# Nanobody design against a UbiC transcription regulator-associated protein

The target is a UbiC transcription regulator-associated domain-containing protein from Devosiaceae, or possibly one domain of it.

Target sequence: MAADSEGWGMGLQFEVVDLRTDLICASEMVEGAASPEEAARRVLGIDVFRSGKRQDLVARVYWQRRGEPKNMVRLYSRPYFQ

Starting nanobody, numbered sequentially along the chain: EVKLVESGGGLVQPGGSLRLSCAASGFGYRIDWVAWYRQTPGKQRDLVADIEDNGKKRYGDSVKGRFTISRDNTKNTVYLQMNSLKPEDTAVYYCTALVDTPDDPTIHTESWGQGTQVTVSS

Structure prediction before any mutation:
């Protein structure tokens, strides 16, 4: 479990972009989060989900481990089940 | 595979206008998010504007009210209309898109164009 939580890595930063406004502001950098969802909860103050409808899109979270491509996930304010 | 090609840059006087285009080509992939960045020498790229596939638009504070991002999905093209240009807008403008991958639908990878120069000077 500790090794699994550290699967995101010591020193790994999450860049959280809040999409609820029409103004681009500086992104928030989050350290020590166990997942992109936790990083987004800290910044947005709401629960978020890895899948959802496009109108429910509230955040993008980026991270990049050394030697790997930059990754992004979209996060939603409501879950979506097909 | 998606290819992004920027055009529409050039030299313009302060107060002038330019329209940048970003043409995306690639078969079988849907481009959801597209953005324009700009970069001056020695500085990091700044996010200027972005547009979601649902049409939601966002702007940097320094360009809001002057720049308009739009998309034409029938031409697979995104535009940046730049009005009331100032010398501080001088930069190389890049478009970027996030492209879905078939292996993990929750993870996306950035694709970048080569850039187009905008110079605002009298």
């Amino acid at each position: 479990m500790a090794a699994d939580s550290e699967g995101w890595g010591m020193g790994l930063q999450f860049e959280v972009v809040d999409l609820r406004t029409d103004l681009i502001c500086a992104s928030e950098m989050v350290e020590g989060a166990a997942s992109p969802e936790e990083a987004a909860r800290r910044v947005l103050g709401i629960d978020v989900f890895r899948s959802g409808k496009r109108q429910d899109l509230v955040a993008r979270v980026y991270w990049q481990r050394r030697g790997e491509p930059k990754n992004m996930v979209r996060l939603y304010s409501r879950p979506y089940f097909q | 595979e998606v290819k992004l090609v920027e055009s529409g840059g050039g030299l313009v006087q302060p107060g002038g206008s330019l329209r940048l285009s970003c043409a995306a080509s690639g078969f079988g992939y849907r481009i959801d998010w597209v953005a324009w960045y700009r970069q001056t020498p020695g500085k990091q790229r700044d996010l200027v504007a972005d547009i979601e596939d649902n049409g939601k638009k966002r702007y940097g504070d320094s360009v809001k009210g002057r720049f308009t991002i739009s998309r034409d999905n029938t031409k697979n093209t995104v535009y940046l209309q730049m009005n009331s240009l100032k010398p501080e807008d001088t930069a190389v403008y890049y478009c970027t898109a996030l492209v879905d991958t078939p292996d993990d639908p929750t993870i996306h990878t950035e694709s970048w164009g080569q850039g187009t120069q905008v110079t605002v000077s009298s």

All structures and outcomes here are computational predictions, untested by experiment.

## Round 1: K56N and R58M

In the binder's CDR2, K56 hydrogen-bonds to the backbone of target L19, and R58 rests against target D22 and I24. Would ordering K56N with R58M give us a better binder?

No, a worse one is predicted. The variant cannot be placed reliably on the target, so lost CDR2 contacts are only a possible explanation. The starting design remains our template, the best so far.

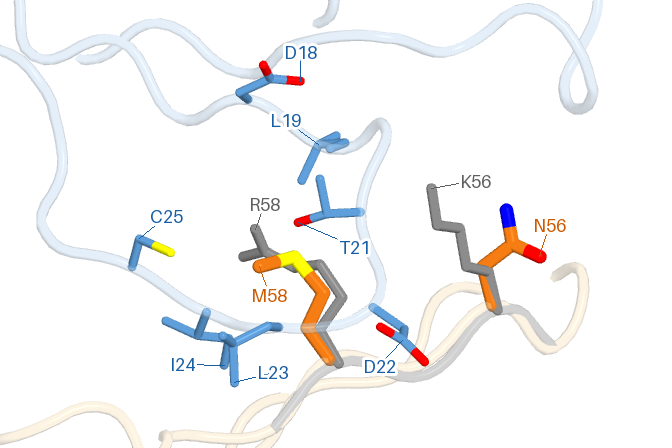
K56N and R58M, overlaid on the template's pose near target L19, D22 and I24, with old side chains gray, new ones orange and target residues blue. These views use one predicted model apiece and draw its polar contacts as dashes; only those that persist from model to model count as bonds in the text.

## Round 2: K56L and R58S

The same binder pair, touching target L19, D22 and I24, now becomes leucine and serine. Is binding impaired by K56L with R58S?

Probably so, according to the prediction. Again no trustworthy pose emerges, which suggests that the starting design depends on at least one of these long, basic side chains.

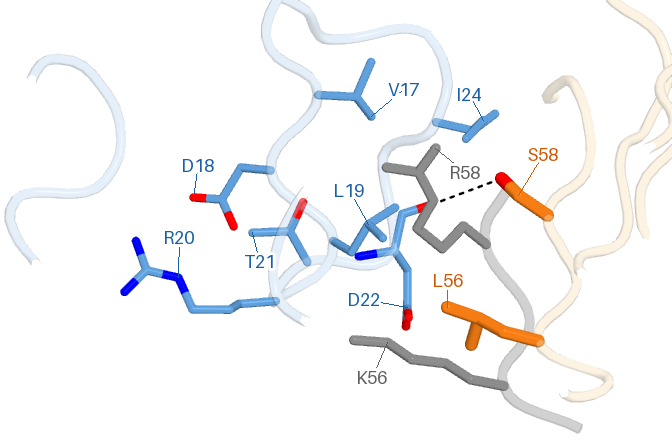
K56L and R58S near target L19, T21, D22 and I24.

## Round 3: I107V

In CDR3, binder I107 lies against target N71. Is trimming it by a methyl group, I107V, a good idea or a bad one?

Probably a bad one, as predicted binding appears to drop. With no dependable pose, there are no contacts to tell us why, and the template stands.

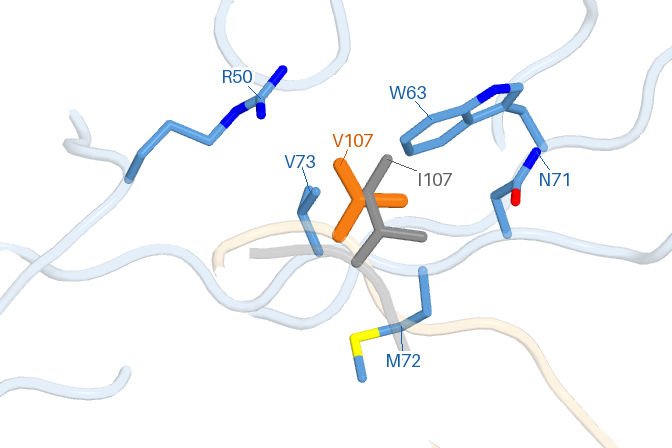
I107V near target W63, N71 and V73.

## Round 4: L98F and I107V

Binder L98 touches target M72, while I107 touches target N71. Should we expect L98F with I107V to keep, gain or lose binding?

It is expected to gain binding, and both replacements enter the template. F98 nestles against target Y62, K70, N71 and M72, and V107 against target W63, N71 and V73. Binder T109 gains a hydrogen bond to target N71, and binder E110 pairs backbones with target K70, although binder E52 leaves target L57.

Since I107V alone is probably harmful, we can infer that L98F drives the gain, by itself or in partnership with valine. Its broad ring may help seat CDR3 along the target's strand.

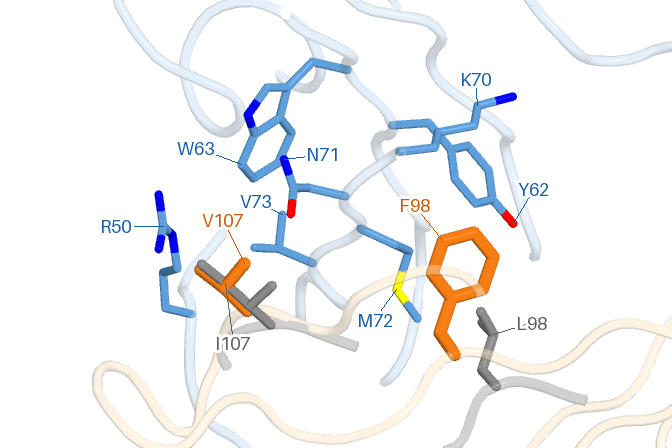
L98F and I107V with target Y62, W63, K70, N71, M72 and V73.

## Round 5: K56S and R58N

Binder K56 still bonds to the backbone of target L19, while R58 touches target I24 and lies near the like charge of target R60. Is K56S with R58N predicted to strengthen or weaken binding?

Neither; predicted binding stays about the same, and we keep the template. The pose shifts, neither new residue holds a lasting contact, and binder W33 leaves target R60. Perhaps the more extensive CDR3 interface now makes these CDR2 side chains dispensable.

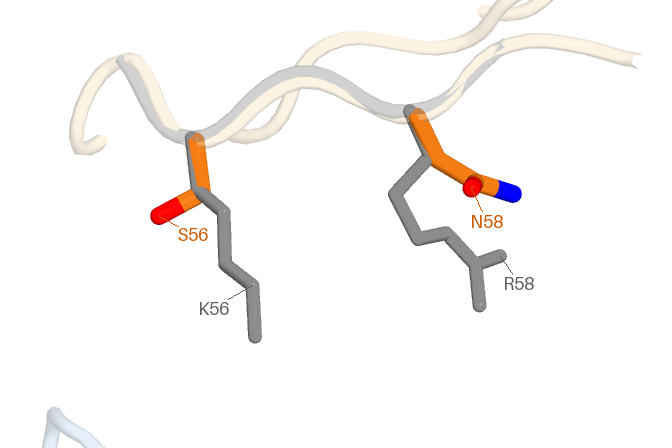
K56S and R58N, with the old binder overlaid on the new pose and no target residue near enough to draw.

## Round 6: Y59L and T109A

Binder Y59 grazes target I24, and T109 rests on target P69 while hydrogen-bonding to N71. How would Y59L with T109A change the interaction?

The prediction shows no real change, and neither replacement is kept. L59 has no consistent contact, and A109 only brushes target P69, K70 and N71. The threonine's hydrogen bond therefore seems optional, unless the replacements offset each other.

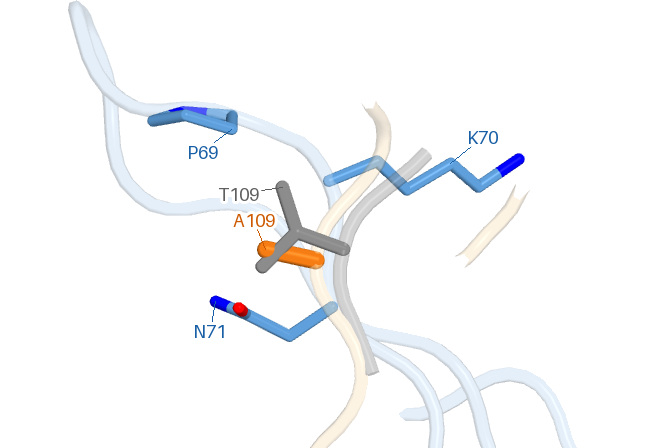
T109A beside target P69, K70 and N71.

## Round 7: I31L and R58I

Binder I31, in CDR1, has no regular partner, while R58 touches target I24 close to target R60. Would ordering I31L with R58I give us a better binder?

Yes, a better one is predicted, and it becomes the template. Yet neither new side chain touches the target consistently, and binder W33 loses target R60, so the contacts do not explain the gain. Relief of charge repulsion could contribute, but round 5 also removes R58, without benefit. Neither replacement can take sole credit.

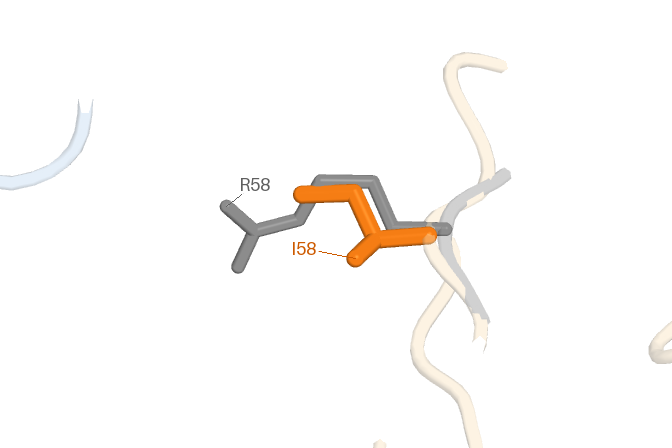
R58I, with the old binder overlaid on the new pose and no target residue near enough to draw.

## Round 8: D104E and T106W

Binder D104 forms a salt bridge with target R50, and T106 leans on and hydrogen-bonds to that same arginine. Is binding impaired by D104E with T106W?

Yes, predicted binding is severely impaired. E104 loses its hold on the target, while W106 lies against target R50 and S51 without the hydrogen bond. Added bulk seems a poor substitute for short polar groups around this arginine, though we cannot divide the blame.

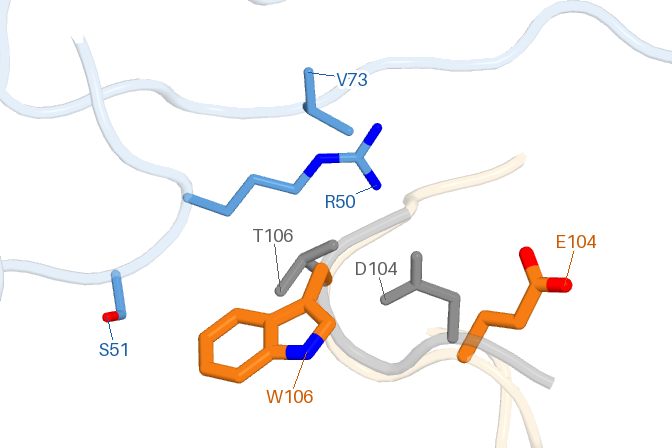
D104E and T106W near target R50, S51 and V73.

## Round 9: D32E

In CDR1, binder D32 makes a salt bridge with target R74. D32E keeps the charge and adds a methylene: good idea or bad?

Bad; computed binding drops. E32 only skims target R74, and the pose shifts. Binder W33 and D50 pick up target R60, and binder L47 meets target C25, but binder F98 loses target K70. The acid's reach apparently matters, and new contacts elsewhere need not repay a disturbed fit.

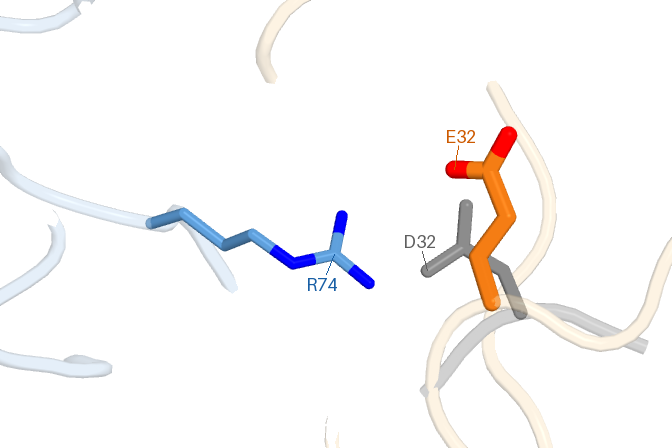
D32E beside target R74, with the old binder overlaid on the new pose.

## Round 10: E110D

Binder E110 lies against target K70, their backbones joined by a hydrogen bond. Should the shorter acid of E110D keep, gain or lose binding?

It is expected to lose binding. D110 retains those contacts and even adds a hydrogen bond to the backbone of target K70, but the pose shifts and binder T109 loses its bond to target N71. Since that bond seems expendable in round 6, the shift may be the greater problem.

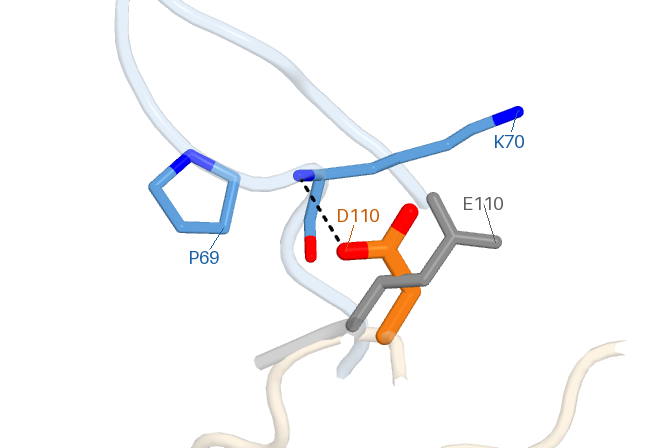
E110D beside target P69 and K70.

## Round 11: D53Q and H108L

Binder D53 lightly touches target R54 and R74, while H108 rests on target M72 and pairs with its backbone. Is D53Q with H108L predicted to strengthen or weaken binding?

It is predicted to weaken it. Q53 and L108 reproduce the old contacts, which leaves the loss unexplained. Removing a negative charge near arginines could matter, as could losing the flat ring at binder position 108.

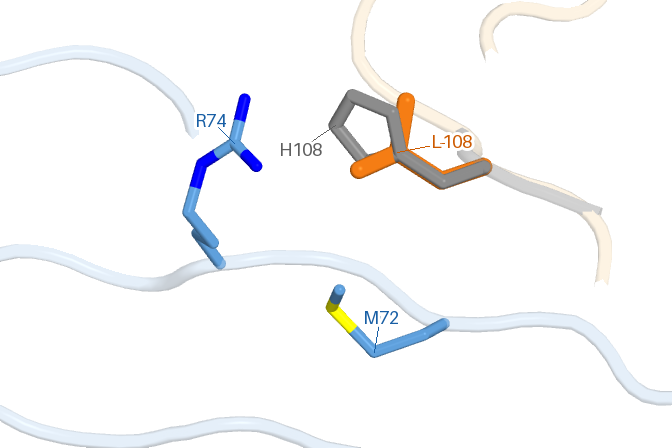
H108L near target M72 and R74.

## Round 12: D53E and T106Y

Binder D53 sits at the fringe of target R54 and R74, and T106 hydrogen-bonds to target R50. How would D53E with T106Y change the interaction?

It would weaken it, according to the prediction. E53 gains a salt bridge to target R54, and binder K56 bonds to the backbone of target T21, but binder R30 now lies near that same positive R54. Y106 contacts target R50 and S51 without a hydrogen bond. The echo of round 8 suggests that large rings suit position 106 poorly, although neither round isolates it.

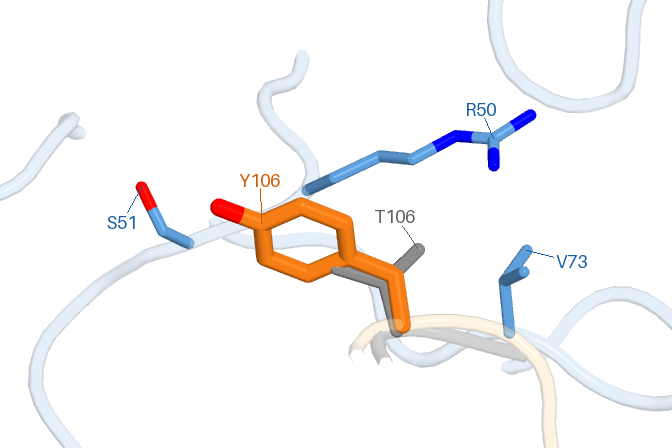
T106Y near target R50, S51 and V73.

## Round 13: N54D and H108F

Binder N54 just reaches target R54, and binder H108 lies along target M72. Would ordering N54D with H108F give us a better binder?

No, an equivalent one is predicted, so the template stays. D54 still only grazes target R54, F108 preserves the packing and backbone bond with target M72, and binder D32 also meets that methionine. A backbone bond needs no particular side chain, which may be why another flat ring can serve.

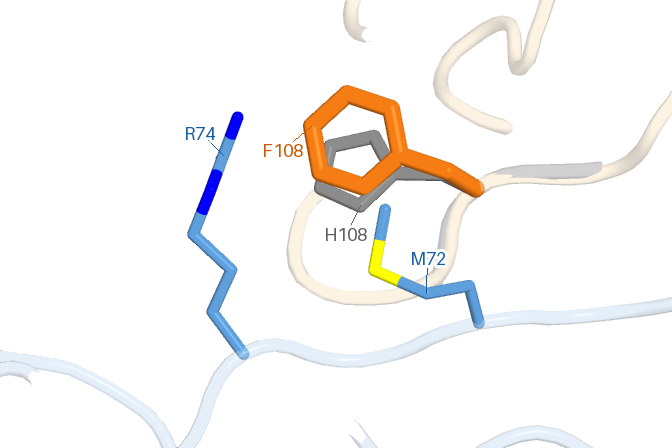
H108F near target M72 and R74.

## Round 14: D32T

Consider again the salt bridge from binder D32 to target R74. Is binding impaired by D32T?

Yes, modelled binding is impaired. T32 offers target R74 only an uncharged hydrogen-bond partner. Binder W33 and D50 gain target R60, and binder E52 gains target L57, without making up the loss. Together with D32E, this suggests that the position needs both negative charge and a short side chain.

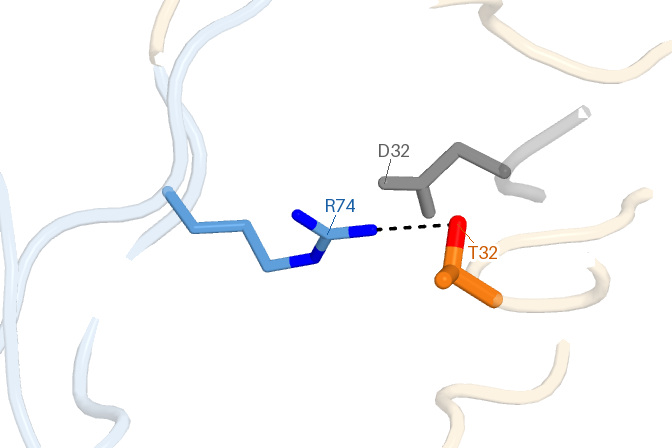
D32T beside target R74.

## Round 15: T109Y and E110Q

Binder T109 contacts target P69 and N71, and E110 pairs with the backbone of target K70. Is T109Y with E110Q a good idea or a bad one?

A very bad one: predicted binding falls sharply, and no reliable pose is found. Alanine is tolerated at 109 in round 6, so tyrosine may simply be too large. Neutralizing E110 beside a target lysine could also contribute.

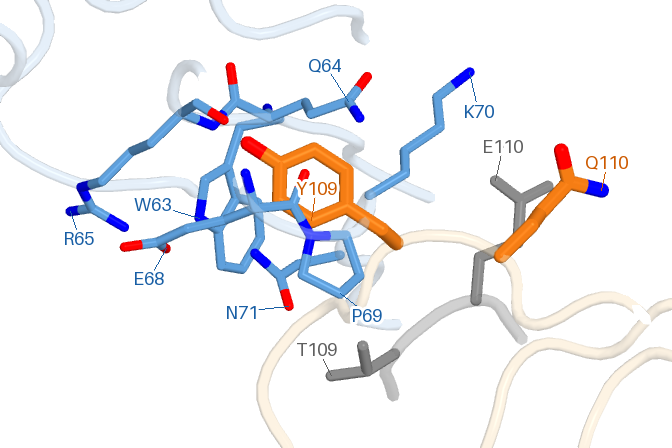
T109Y and E110Q, overlaid on the template's pose near target P69, K70 and N71.

## Round 16: N54E and V107E

Binder N54 brushes target R54, while V107 tucks against target W63, N71 and V73. Should we expect N54E with V107E to keep, gain or lose binding?

It is expected to lose a great deal, and its placement becomes uncertain. An acid at binder position 54 is tolerated in round 13, so suspicion falls on V107E. Pressing a charge against tryptophan and valine would strip away its water with little compensation.

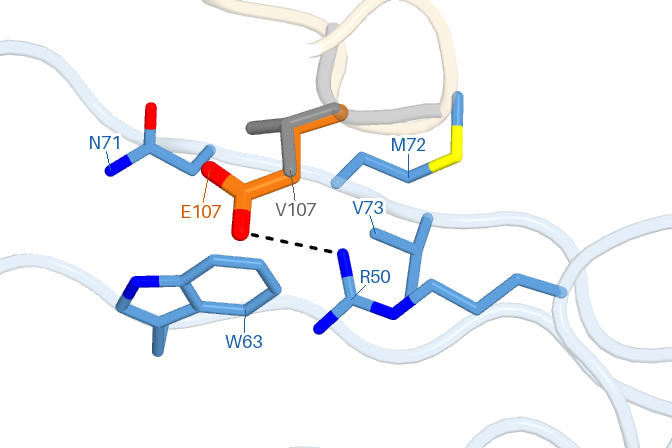
V107E near target W63, N71 and V73.

## Round 17: W33K

Binder W33, which lay against target R60 in the starting design, has no stable contact in the present template. Is W33K predicted to strengthen or weaken binding?

It is predicted to strengthen it, and W33K joins the template. K33 lies against target M72 and R60, despite sharing the arginine's charge. Meanwhile, binder D53 gains a salt bridge to target R60 and contact with target L57. The slimmer lysine may let this acid approach, outweighing the repulsion.

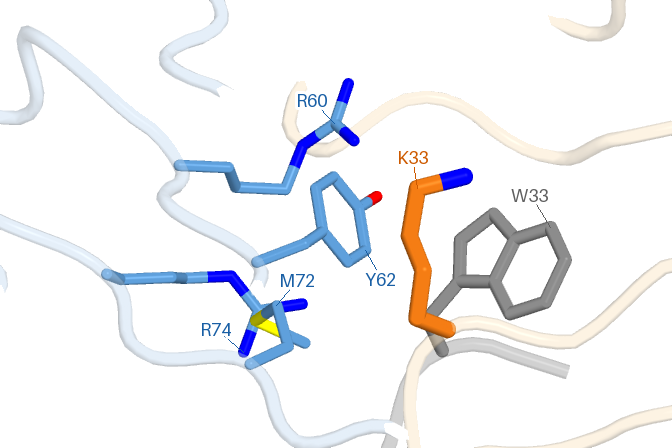
W33K with target R60, Y62, M72 and R74.

## Round 18: T106D and H108F

Binder T106 hydrogen-bonds to target R50, and H108 pairs with target M72. How would T106D with H108F change the interaction?

It would weaken the modelled interaction. D106 touches target R50 but forms neither a hydrogen bond nor a salt bridge. F108 keeps target M72 and adds R74. Binder D32 and E52 make new contacts with target R60, while binder K33 leaves it and binder D53 leaves target L57. Because H108F is tolerated in round 13, T106D is the likelier cause, though the template has changed since.

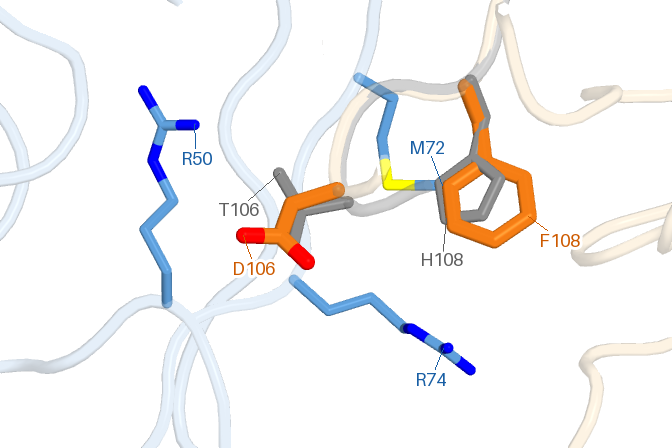
T106D and H108F near target R50, M72 and R74.

## Round 19: N54Q and I58M

Binder N54 grazes target R54, and in this template binder I58 rests on target I24. Would ordering N54Q with I58M give us a better binder?

No, a far worse one is predicted. Q54 settles against target R54, but M58 scarcely reaches target I24. Binder K33 and D53 also lose their packing with target R60 and L57, respectively. The longer side chains may disturb the neighbouring fit, though we cannot say which is responsible.

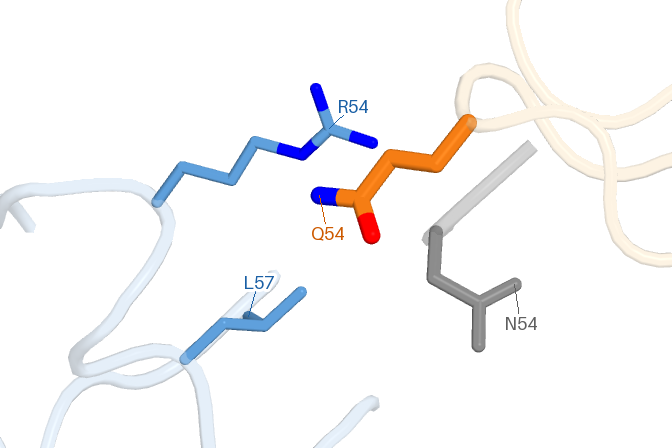
N54Q near target R54 and L57.

## The resulting design

The best design overall is the template from round 17, carrying I31L, W33K, R58I, L98F and I107V. It is predicted to bind far better than the start, with moderate confidence in the modelled interface.

Final sequence: EVKLVESGGGLVQPGGSLRLSCAASGFGYRLDKVAWYRQTPGKQRDLVADIEDNGKKIYGDSVKGRFTISRDNTKNTVYLQMNSLKPEDTAVYYCTAFVDTPDDPTVHTESWGQGTQVTVSS

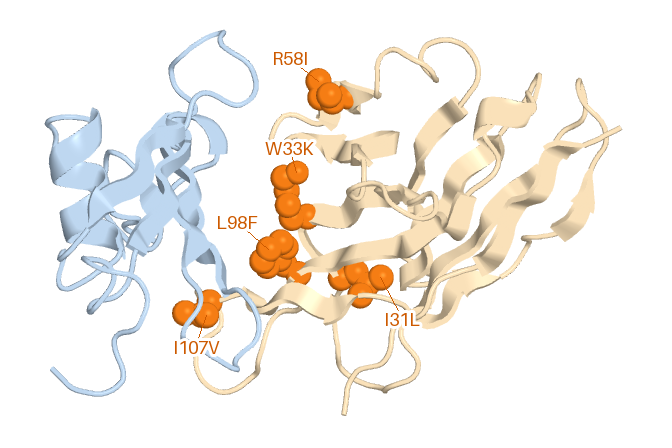
The whole final complex, with the target pale blue, the binder pale orange and side chains that differ from the start as orange spheres.

## What does this target want from a binder?

The predictions favor a CDR3 laid along target residues P69 to V73, held by backbone hydrogen bonds from binder H108 and E110. Around that pairing, they favor an aromatic F98 together with a compact, hydrophobic V107. Binder position 108 appears to accept histidine or phenylalanine, 109 seems to suit a small residue, and 110 prefers glutamate to aspartate.

The target's arginines appear to want precisely placed polar partners. In the binder, D104 and T106 meet target R50, D32 and D53 meet target R74, and E52 and D53 meet target R60. Beside these acids, lysine is favored over tryptophan at binder position 33. Binder I58 covers target I24, although its benefit is never separated from that of L31.

The predictions argue against lengthening or neutralizing binder D32 and against shortening E110. With less certainty, since the evidence comes from paired replacements, they also disfavor large rings at 106 or 109, acids at 106 or 107, changes to D53 or D104, and longer side chains at 54 and 58 together. Across this basic surface, they reward a negative charge mainly where its length and position also fit.